# A minibinder against a Corynebacterium HD domain-containing protein

Target sequence: MNTWLATAERVARAAHADQVDKAQEPYIHHPERVARITAGITPSEEARAAAWLHDVLEDTVVTSADLRDVGIPETVIEVVELLTRGETEDIDSYIKRLRGHPLARAVKVADLVDNSSPVRLDALPAADHERLRAKYHRMWALLLDTAPAF

Starting binder: MSEADLEFLDRLARFFKKRISEFAAKSSGKNPRKVDRELYESLKASLEIVEEIRKEREERREEQ

The predicted pose of the binder on its target:
Amino acid sequence: MNTWLATAERVARAAHADQVDKAQEPYIHHPERVARITAGITPSEEARAAAWLHDVLEDTVVTSADLRDVGIPETVIEVVELLTRGETEDIDSYIKRLRGHPLARAVKVADLVDNSSPVRLDALPAADHERLRAKYHRMWALLLDTAPAF
Amino acid sequence: MSEADLEFLDRLARFFKKRISEFAAKSSGKNPRKVDRELYESLKASLEIVEEIRKEREERREEQ
Repeated sequence: MNTWLATAERVARAAHADQVDKAQEPYIHHPERVARITAGITPSEEARAAAWLHDVLEDTVVTSADLRDVGIPETVIEVVELLTRGETEDIDSYIKRLRGHPLARAVKVADLVDNSSPVRLDALPAADHERLRAKYHRMWALLLDTAPAF
Repeated sequence: MSEADLEFLDRLARFFKKRISEFAAKSSGKNPRKVDRELYESLKASLEIVEEIRKEREERREEQ
């Protein structure tokens, strides 16, 4: 059994404990679904751990140093850092740099699956539907382009 | 597009189809929970996008 994978789940649950999504559901359900989807894409336990943690650096006070201190491997931390968008980083640049890492790409595919929910998209104003569908199609196309890293 | 790239797209599509089928089988004759139905709809939407991208890329290869 891999103890740092269980630790990744516990950290994510604690870090997101007080957060809710736009539907007022516990935010932790998102990383949980992403981890489950990731397990279907790759056998990598590092990718599954990164899926649990993928929003922790972006959305909580937890830092890479905190992750290191509780025993999360550097290989997992690297993937979480790749998945964390910079404050001024545009989406195209963000996807292009992370897709060069096989584990980061697998987790991001799982993240897009969860975020592409028709229920959540249909809650938006109708005027935005076509624009958002085109945006997601572009993000998917960029992510699924297997061009070499960078 | 390399063979590894096409294989990745194929594996992903097969994963989505398998999960969609498993949900349909478990939900036969029952009203599924909201969270499970949302995942099912997300998988279907994502499969449609992946299949569109596969078809676009195959068409570009055949035109060359």

Nothing here was measured: all structures and effects on binding were predicted by a model.

## Helix 1 and its neighbours on helix 2

The first candidate combined L9V and E38D, and predicted binding improved. On binder helix 1, the smaller V9 rested against the target's L144, as leucine had. On helix 2, E38 had leaned on the target's V119, whereas the shorter aspartate only grazed V119 and S117. These contacts did not explain the gain, and neither replacement was tested alone. This candidate became the parent, the design on which further replacements were made.

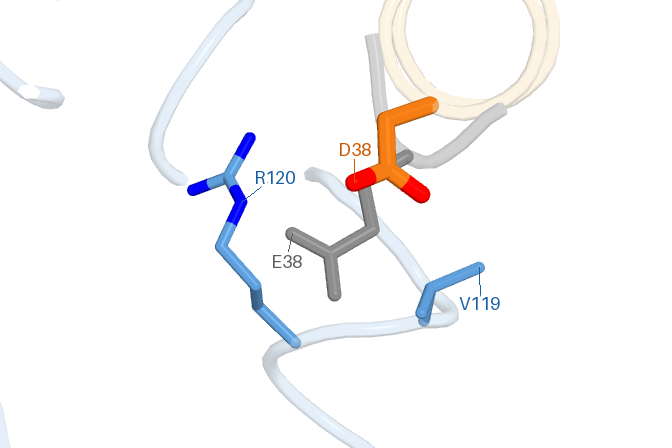
E38D beside the target's V119 and R120, with the old side chain in gray, the new one in orange and target residues in blue. Only one of the repeated predictions is pictured each time, with dashes for its possible hydrogen bonds; a bond that most other predictions lack is treated as absent in the text.

With F8L, F15L and R19I together, predicted binding went down sharply, and the model could not place the binder reliably. In the parent, F8 had lain against the target's R105, V109 and L144, and F15 had covered G40 and I41, while R19 made no lasting contact. Leucine is hydrophobic but lacks the broad face of a ring, so shrinking both phenylalanines may have loosened helix 1. The parent was kept.

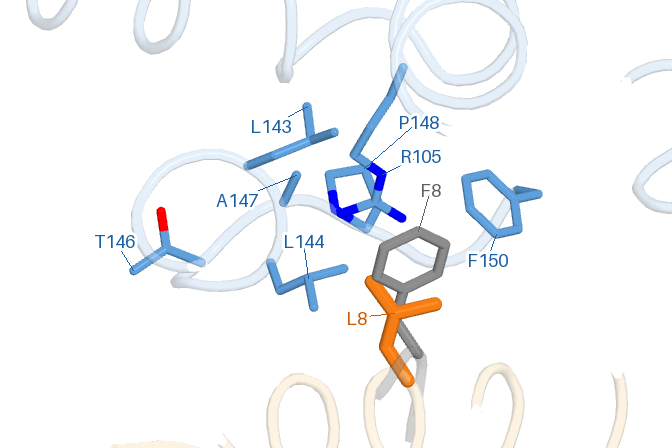
F8L with the target's R105, L144 and surrounding residues.

The binder with F8W and A45G was expected to bind less avidly than the parent and was set aside. W8 reached the same target residues as F8, so the larger ring found no new partner. A45 had sat against the target's P118, but glycine only brushed P118 and S116. Glycine also tends to destabilize helices, so either replacement could have outweighed a new contact between the binder's I53 and the target's H137.

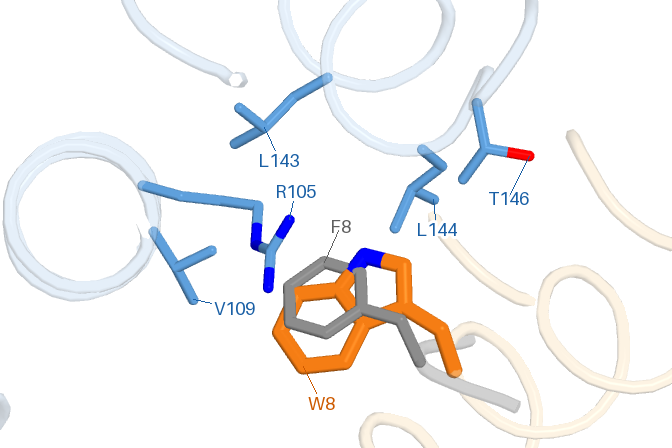
F8W among the target's R105, V109, L143, L144 and T146.

According to the model, F15L, F16V and I49T together likely diminished binding, and the parent stayed. L15 still covered the target's G40 and I41, but V16 no longer held phenylalanine's contacts with V113 and W140. On helix 2, T49 kept the target's W140 and lost H137. The binder's S46 and I53 picked up V113 and H137, respectively, which apparently did not make up for the smaller hydrophobic surface.

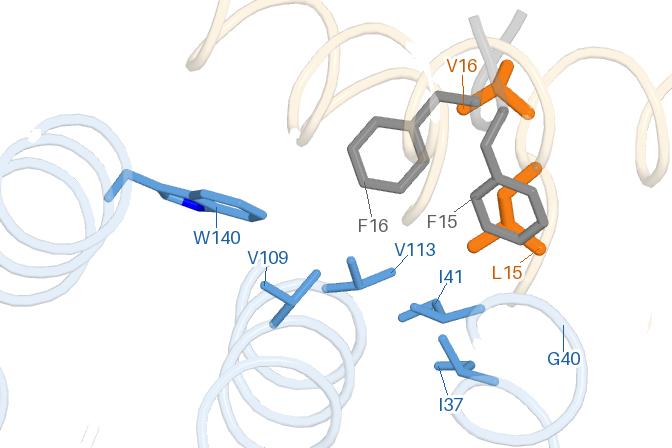
F15L and F16V facing the target's G40, I41, V113, W140 and nearby residues.

Predicted binding with F16N and I49Y worsened, and no dependable bound arrangement emerged. Asparagine put a small polar group where F16 had met the target's V113 and W140, while tyrosine added bulk where I49 had met H137 and W140. Lost hydrophobic contact or crowding could have been responsible. Neither replacement was retained.

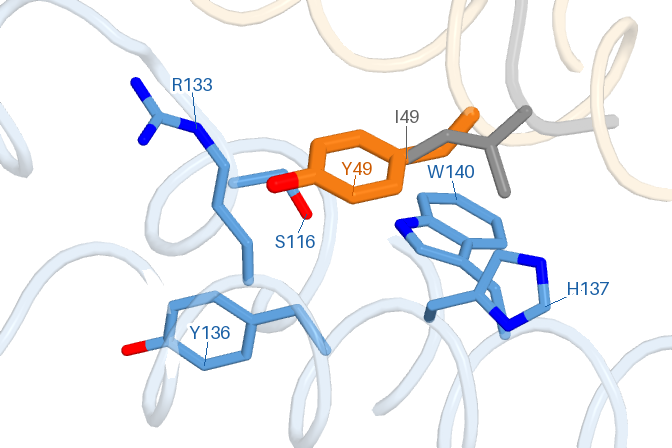
I49Y near the target's R133, Y136, H137 and W140.

## Helix 2 and the target's C-terminal region

For S46A alone, computed binding stayed put. Serine had touched the target's W140, and alanine touched both W140 and V113, suggesting that this small side chain had no need of a hydroxyl. Elsewhere, the binder's D5 gained a hydrogen bond to the backbone of the target's T146 but came near the like-charged D145. The parent was unchanged.

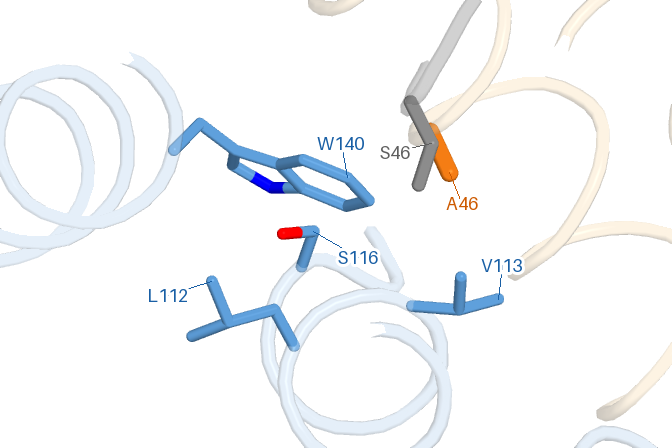
S46A beside the target's L112, V113, S116 and W140.

The binder with R57E was predicted to bind far more avidly than the parent. Late in helix 2, R57 had only skimmed the target's L144, and glutamate made no lasting target contact. The new contacts appeared at the binder's N-terminus: M1 settled against the target's D145, and D5 formed a salt bridge with R105, although it also lay close to the acidic D145. The charge reversal therefore seemed to act indirectly, perhaps by changing how the neighbouring helix ends sat on the target. This candidate became the parent.

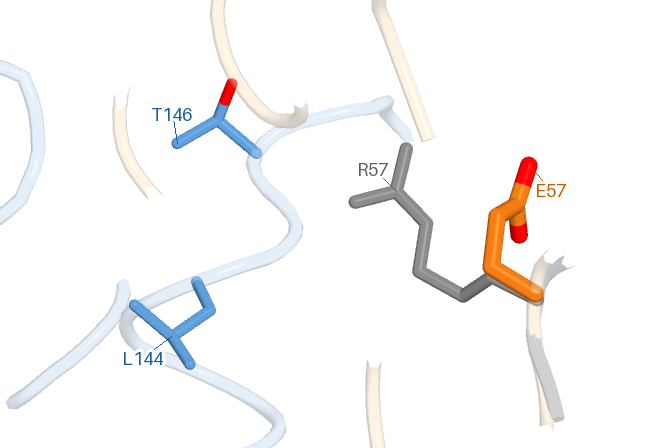
R57E with the target's L144 and T146.

The model indicated that V9Q, E41R and E52Q together likely diminished binding greatly, so they were dropped. Q9 traded valine's hydrophobic contact with the target's L144 for a hydrogen bond to its backbone. R41 left the target's P118 and V119 for a salt bridge with D122, and Q52 remained at the edge of H137. The binder also lost the contacts of M1 with D145 and I53 with L144, along with D5's bond to the T146 backbone. Polar bonds must compete with water, and the new ones probably did not repay these losses.

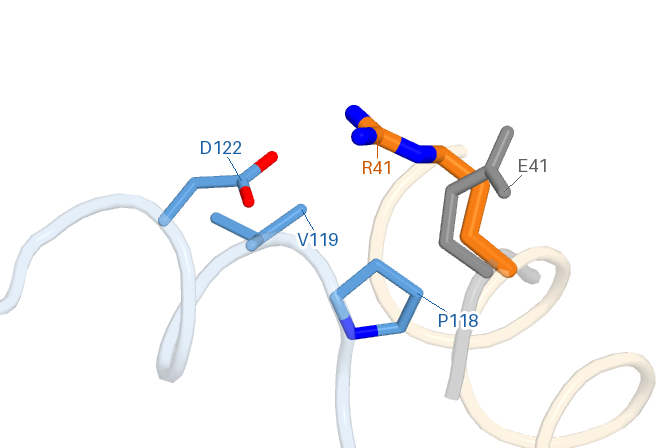
E41R near the target's P118, V119 and D122.

Predicted binding with E62A held, and the parent was kept. Neither side chain at this position near the binder's C-terminus made lasting contact with the target, consistent with its charge mattering little.

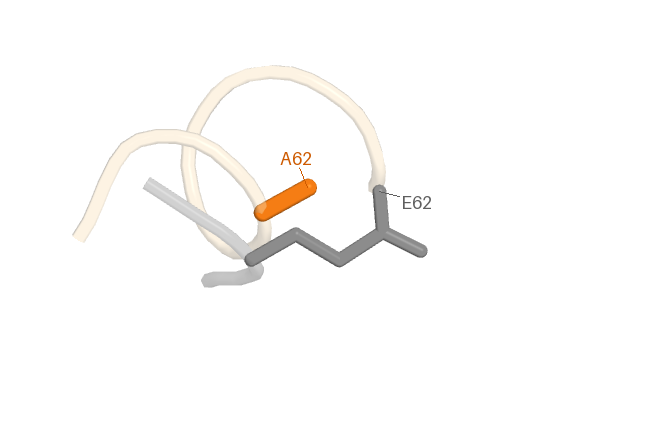
E62A, with no target residue close enough to be drawn.

## Helix 2 along target residues 33–37 and 113–120

With L39Y, E41M and L43Y, computed binding went up substantially. L39 had touched only the target's I37, whereas tyrosine extended to R33 and R36 as well. L43 had scarcely reached V113, but Y43 lay against both V113 and I37. M41 kept glutamate's contacts with P118 and V119, offering those nonpolar residues an uncharged partner.

Nearby, the binder's S42 exchanged its packing against the target's V113 and S117 for hydrogen bonds to S117 and R120. Binder F16 lost W140, and D38 approached the like-charged D114. Broader coverage by the rings and a better chemical match at position 41 were plausible reasons for the gain, though no replacement was isolated. All three passed into the new parent.

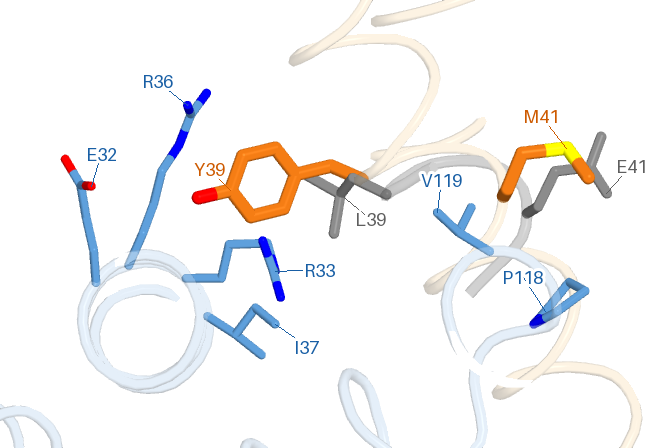
L39Y and E41M with the target's R33, R36, I37, P118 and V119.

The binder with S42A was expected to bind about as avidly as the parent, which stayed. Alanine gave up the hydrogen bonds to the target's S117 and R120 and only grazed V113 and S117. The binder's D38 lost both its salt bridge with R120 and its unfavourable closeness to D114, while F16 regained W140. These changes may have cancelled, or the serine's bonds may have been worth little.

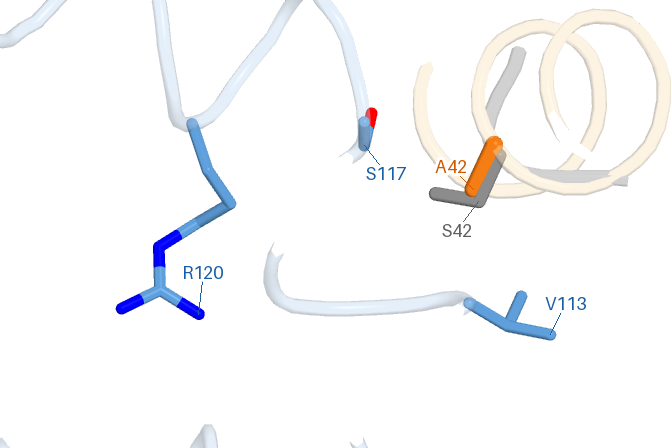
S42A beside the target's V113, S117 and R120.

In the model, R11H, S42A and S46A together likely had no real effect on binding and were not adopted. On helix 1, H11 preserved arginine's hydrogen bond to the backbone of the target's I41. A42 again lost serine's hydrogen bonds, and A46 kept the contacts with V113 and W140. This agreed with the results for each alanine alone.

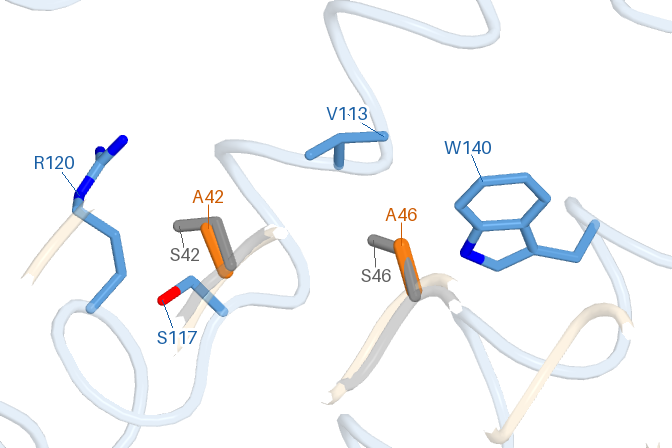
S46A and S42A with the target's V113, S117, R120 and W140.

Predicted binding with N31P, A45E and S46A held, leaving the parent in place. Position 31, in the binder's connecting loop, made no lasting target contact before or after. E45 rested on the target's P118 as alanine had, and A46 stayed against V113 and W140. The binder's E56 gained a hydrogen bond to H137 without evident benefit.

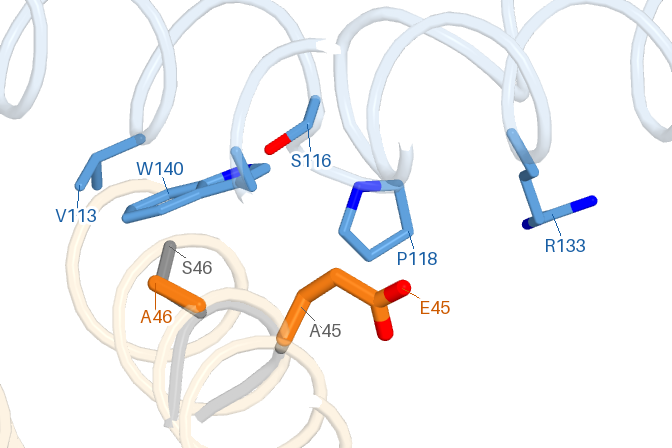
S46A and A45E near the target's V113, S116, P118, R133 and W140.

When L6F was paired with A45E, computed binding went down steeply, and the pair was discarded. Neither L6 nor F6, on helix 1, held a target contact. E45 kept the target's P118 and added S116 and a salt bridge with R133, so the contacts did not account for the fall. Because A45E had been tolerated in the previous combination, L6F was the likelier cause, perhaps through a disturbance of the binder's own packing.

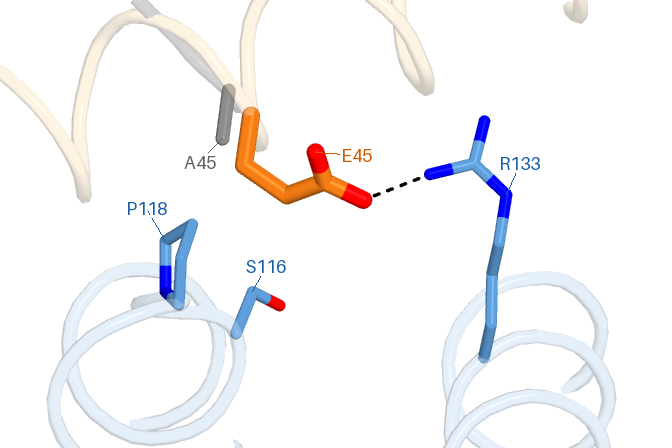
A45E with the target's S116, P118 and R133.

## Helix 1 and the binder's N-terminus

The binder with R11E, F16P and Y43F was predicted to bind much less avidly than the parent and was not kept. E11 lost the hydrogen bond to the backbone of the target's I41, whose carbonyl can accept a bond from arginine or histidine but not from a charged glutamate. P16 lost V113, and proline may also have distorted helix 1, where L12 left I41 and gained W140. F43 retained tyrosine's contacts with I37 and V113, which pointed to the helix 1 replacements as the more probable causes.

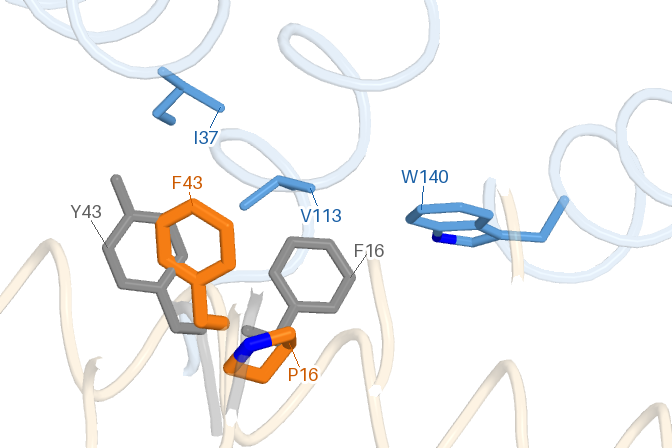
Y43F and F16P facing the target's I37, V113 and W140.

By the model's account, M1L, L12V and D36Y likely diminished binding by a wide margin, and the parent remained. L1 kept the target's D145 but lost L144. L12 had bridged the target's I41 and V109, whereas the shorter valine hardly reached V109. Binder position 36, on helix 2, made no lasting contact with either side chain. D5 also lost its bond to the T146 backbone, so a looser fit of helix 1 was a reasonable explanation.

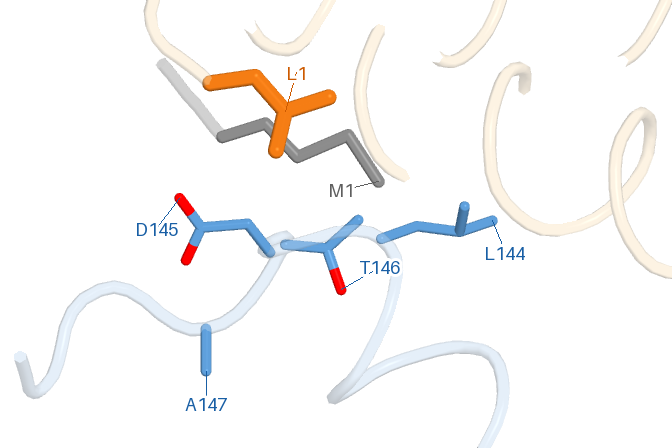
M1L beside the target's L144, D145, T146 and A147.

Predicted binding with S2G and F8S worsened, and both were dropped. S2 had only brushed the target's T146, and glycine held no contact. Serine at position 8 gave up the ring's contacts with V109 and L144 and merely grazed R105. The binder's D5 lost its salt bridge with R105 and L12 lost I41, suggesting that F8 had helped to seat its neighbours.

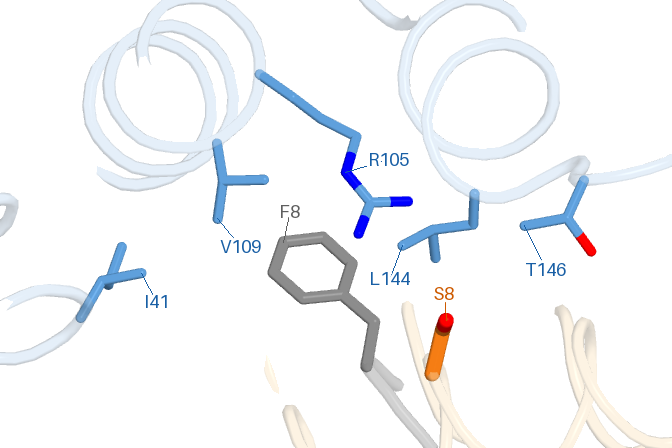
F8S among the target's I41, R105, V109, L144 and T146.

## The whole interface

The best design carried L9V, E38D, L39Y, E41M, L43Y and R57E. It was predicted to bind far better than the starting binder, with a confidently modelled interface.

Final binder: MSEADLEFVDRLARFFKKRISEFAAKSSGKNPRKVDRDYYMSYKASLEIVEEIRKEEEERREEQ

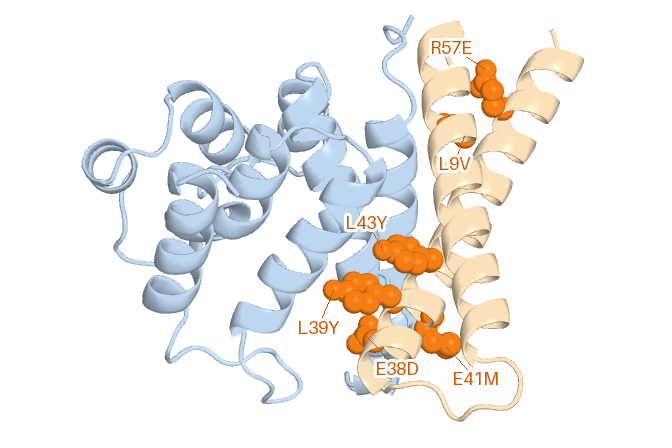
The final complex, with the target in pale blue, the binder in pale orange and side chains that differ from the start as orange spheres.

The predictions favoured broad hydrophobic contact from both binder helices. On helix 1, that meant F8 against the target's R105, V109 and L144, V9 against L144, L12 across I41 and V109, F15 over G40 and I41, and F16 on V113. Polar support came from D5, paired with the target's R105 and T146, and from a hydrogen bond donor at position 11 facing the I41 backbone.

On helix 2, they favoured aromatic rings at positions 39 and 43 around the target's I37, methionine at 41 against P118 and V119, and hydrophobic I49, V50 and I53 around W140. Glutamate was much preferred to arginine at 57, apparently for indirect reasons. Serine or alanine served at 42 and 46, and positions 31 and 62 tolerated the changes tried.

The predictions argued against shrinking the hydrophobic side chains of helix 1 or making them polar, placing glycine or proline within the helices, and trading nonpolar contact for a salt bridge. Extra bulk at binder positions 6, 8 or 49 also appeared only in candidates that fared worse. These cautions rested on combined replacements, so they were less certain for any single position.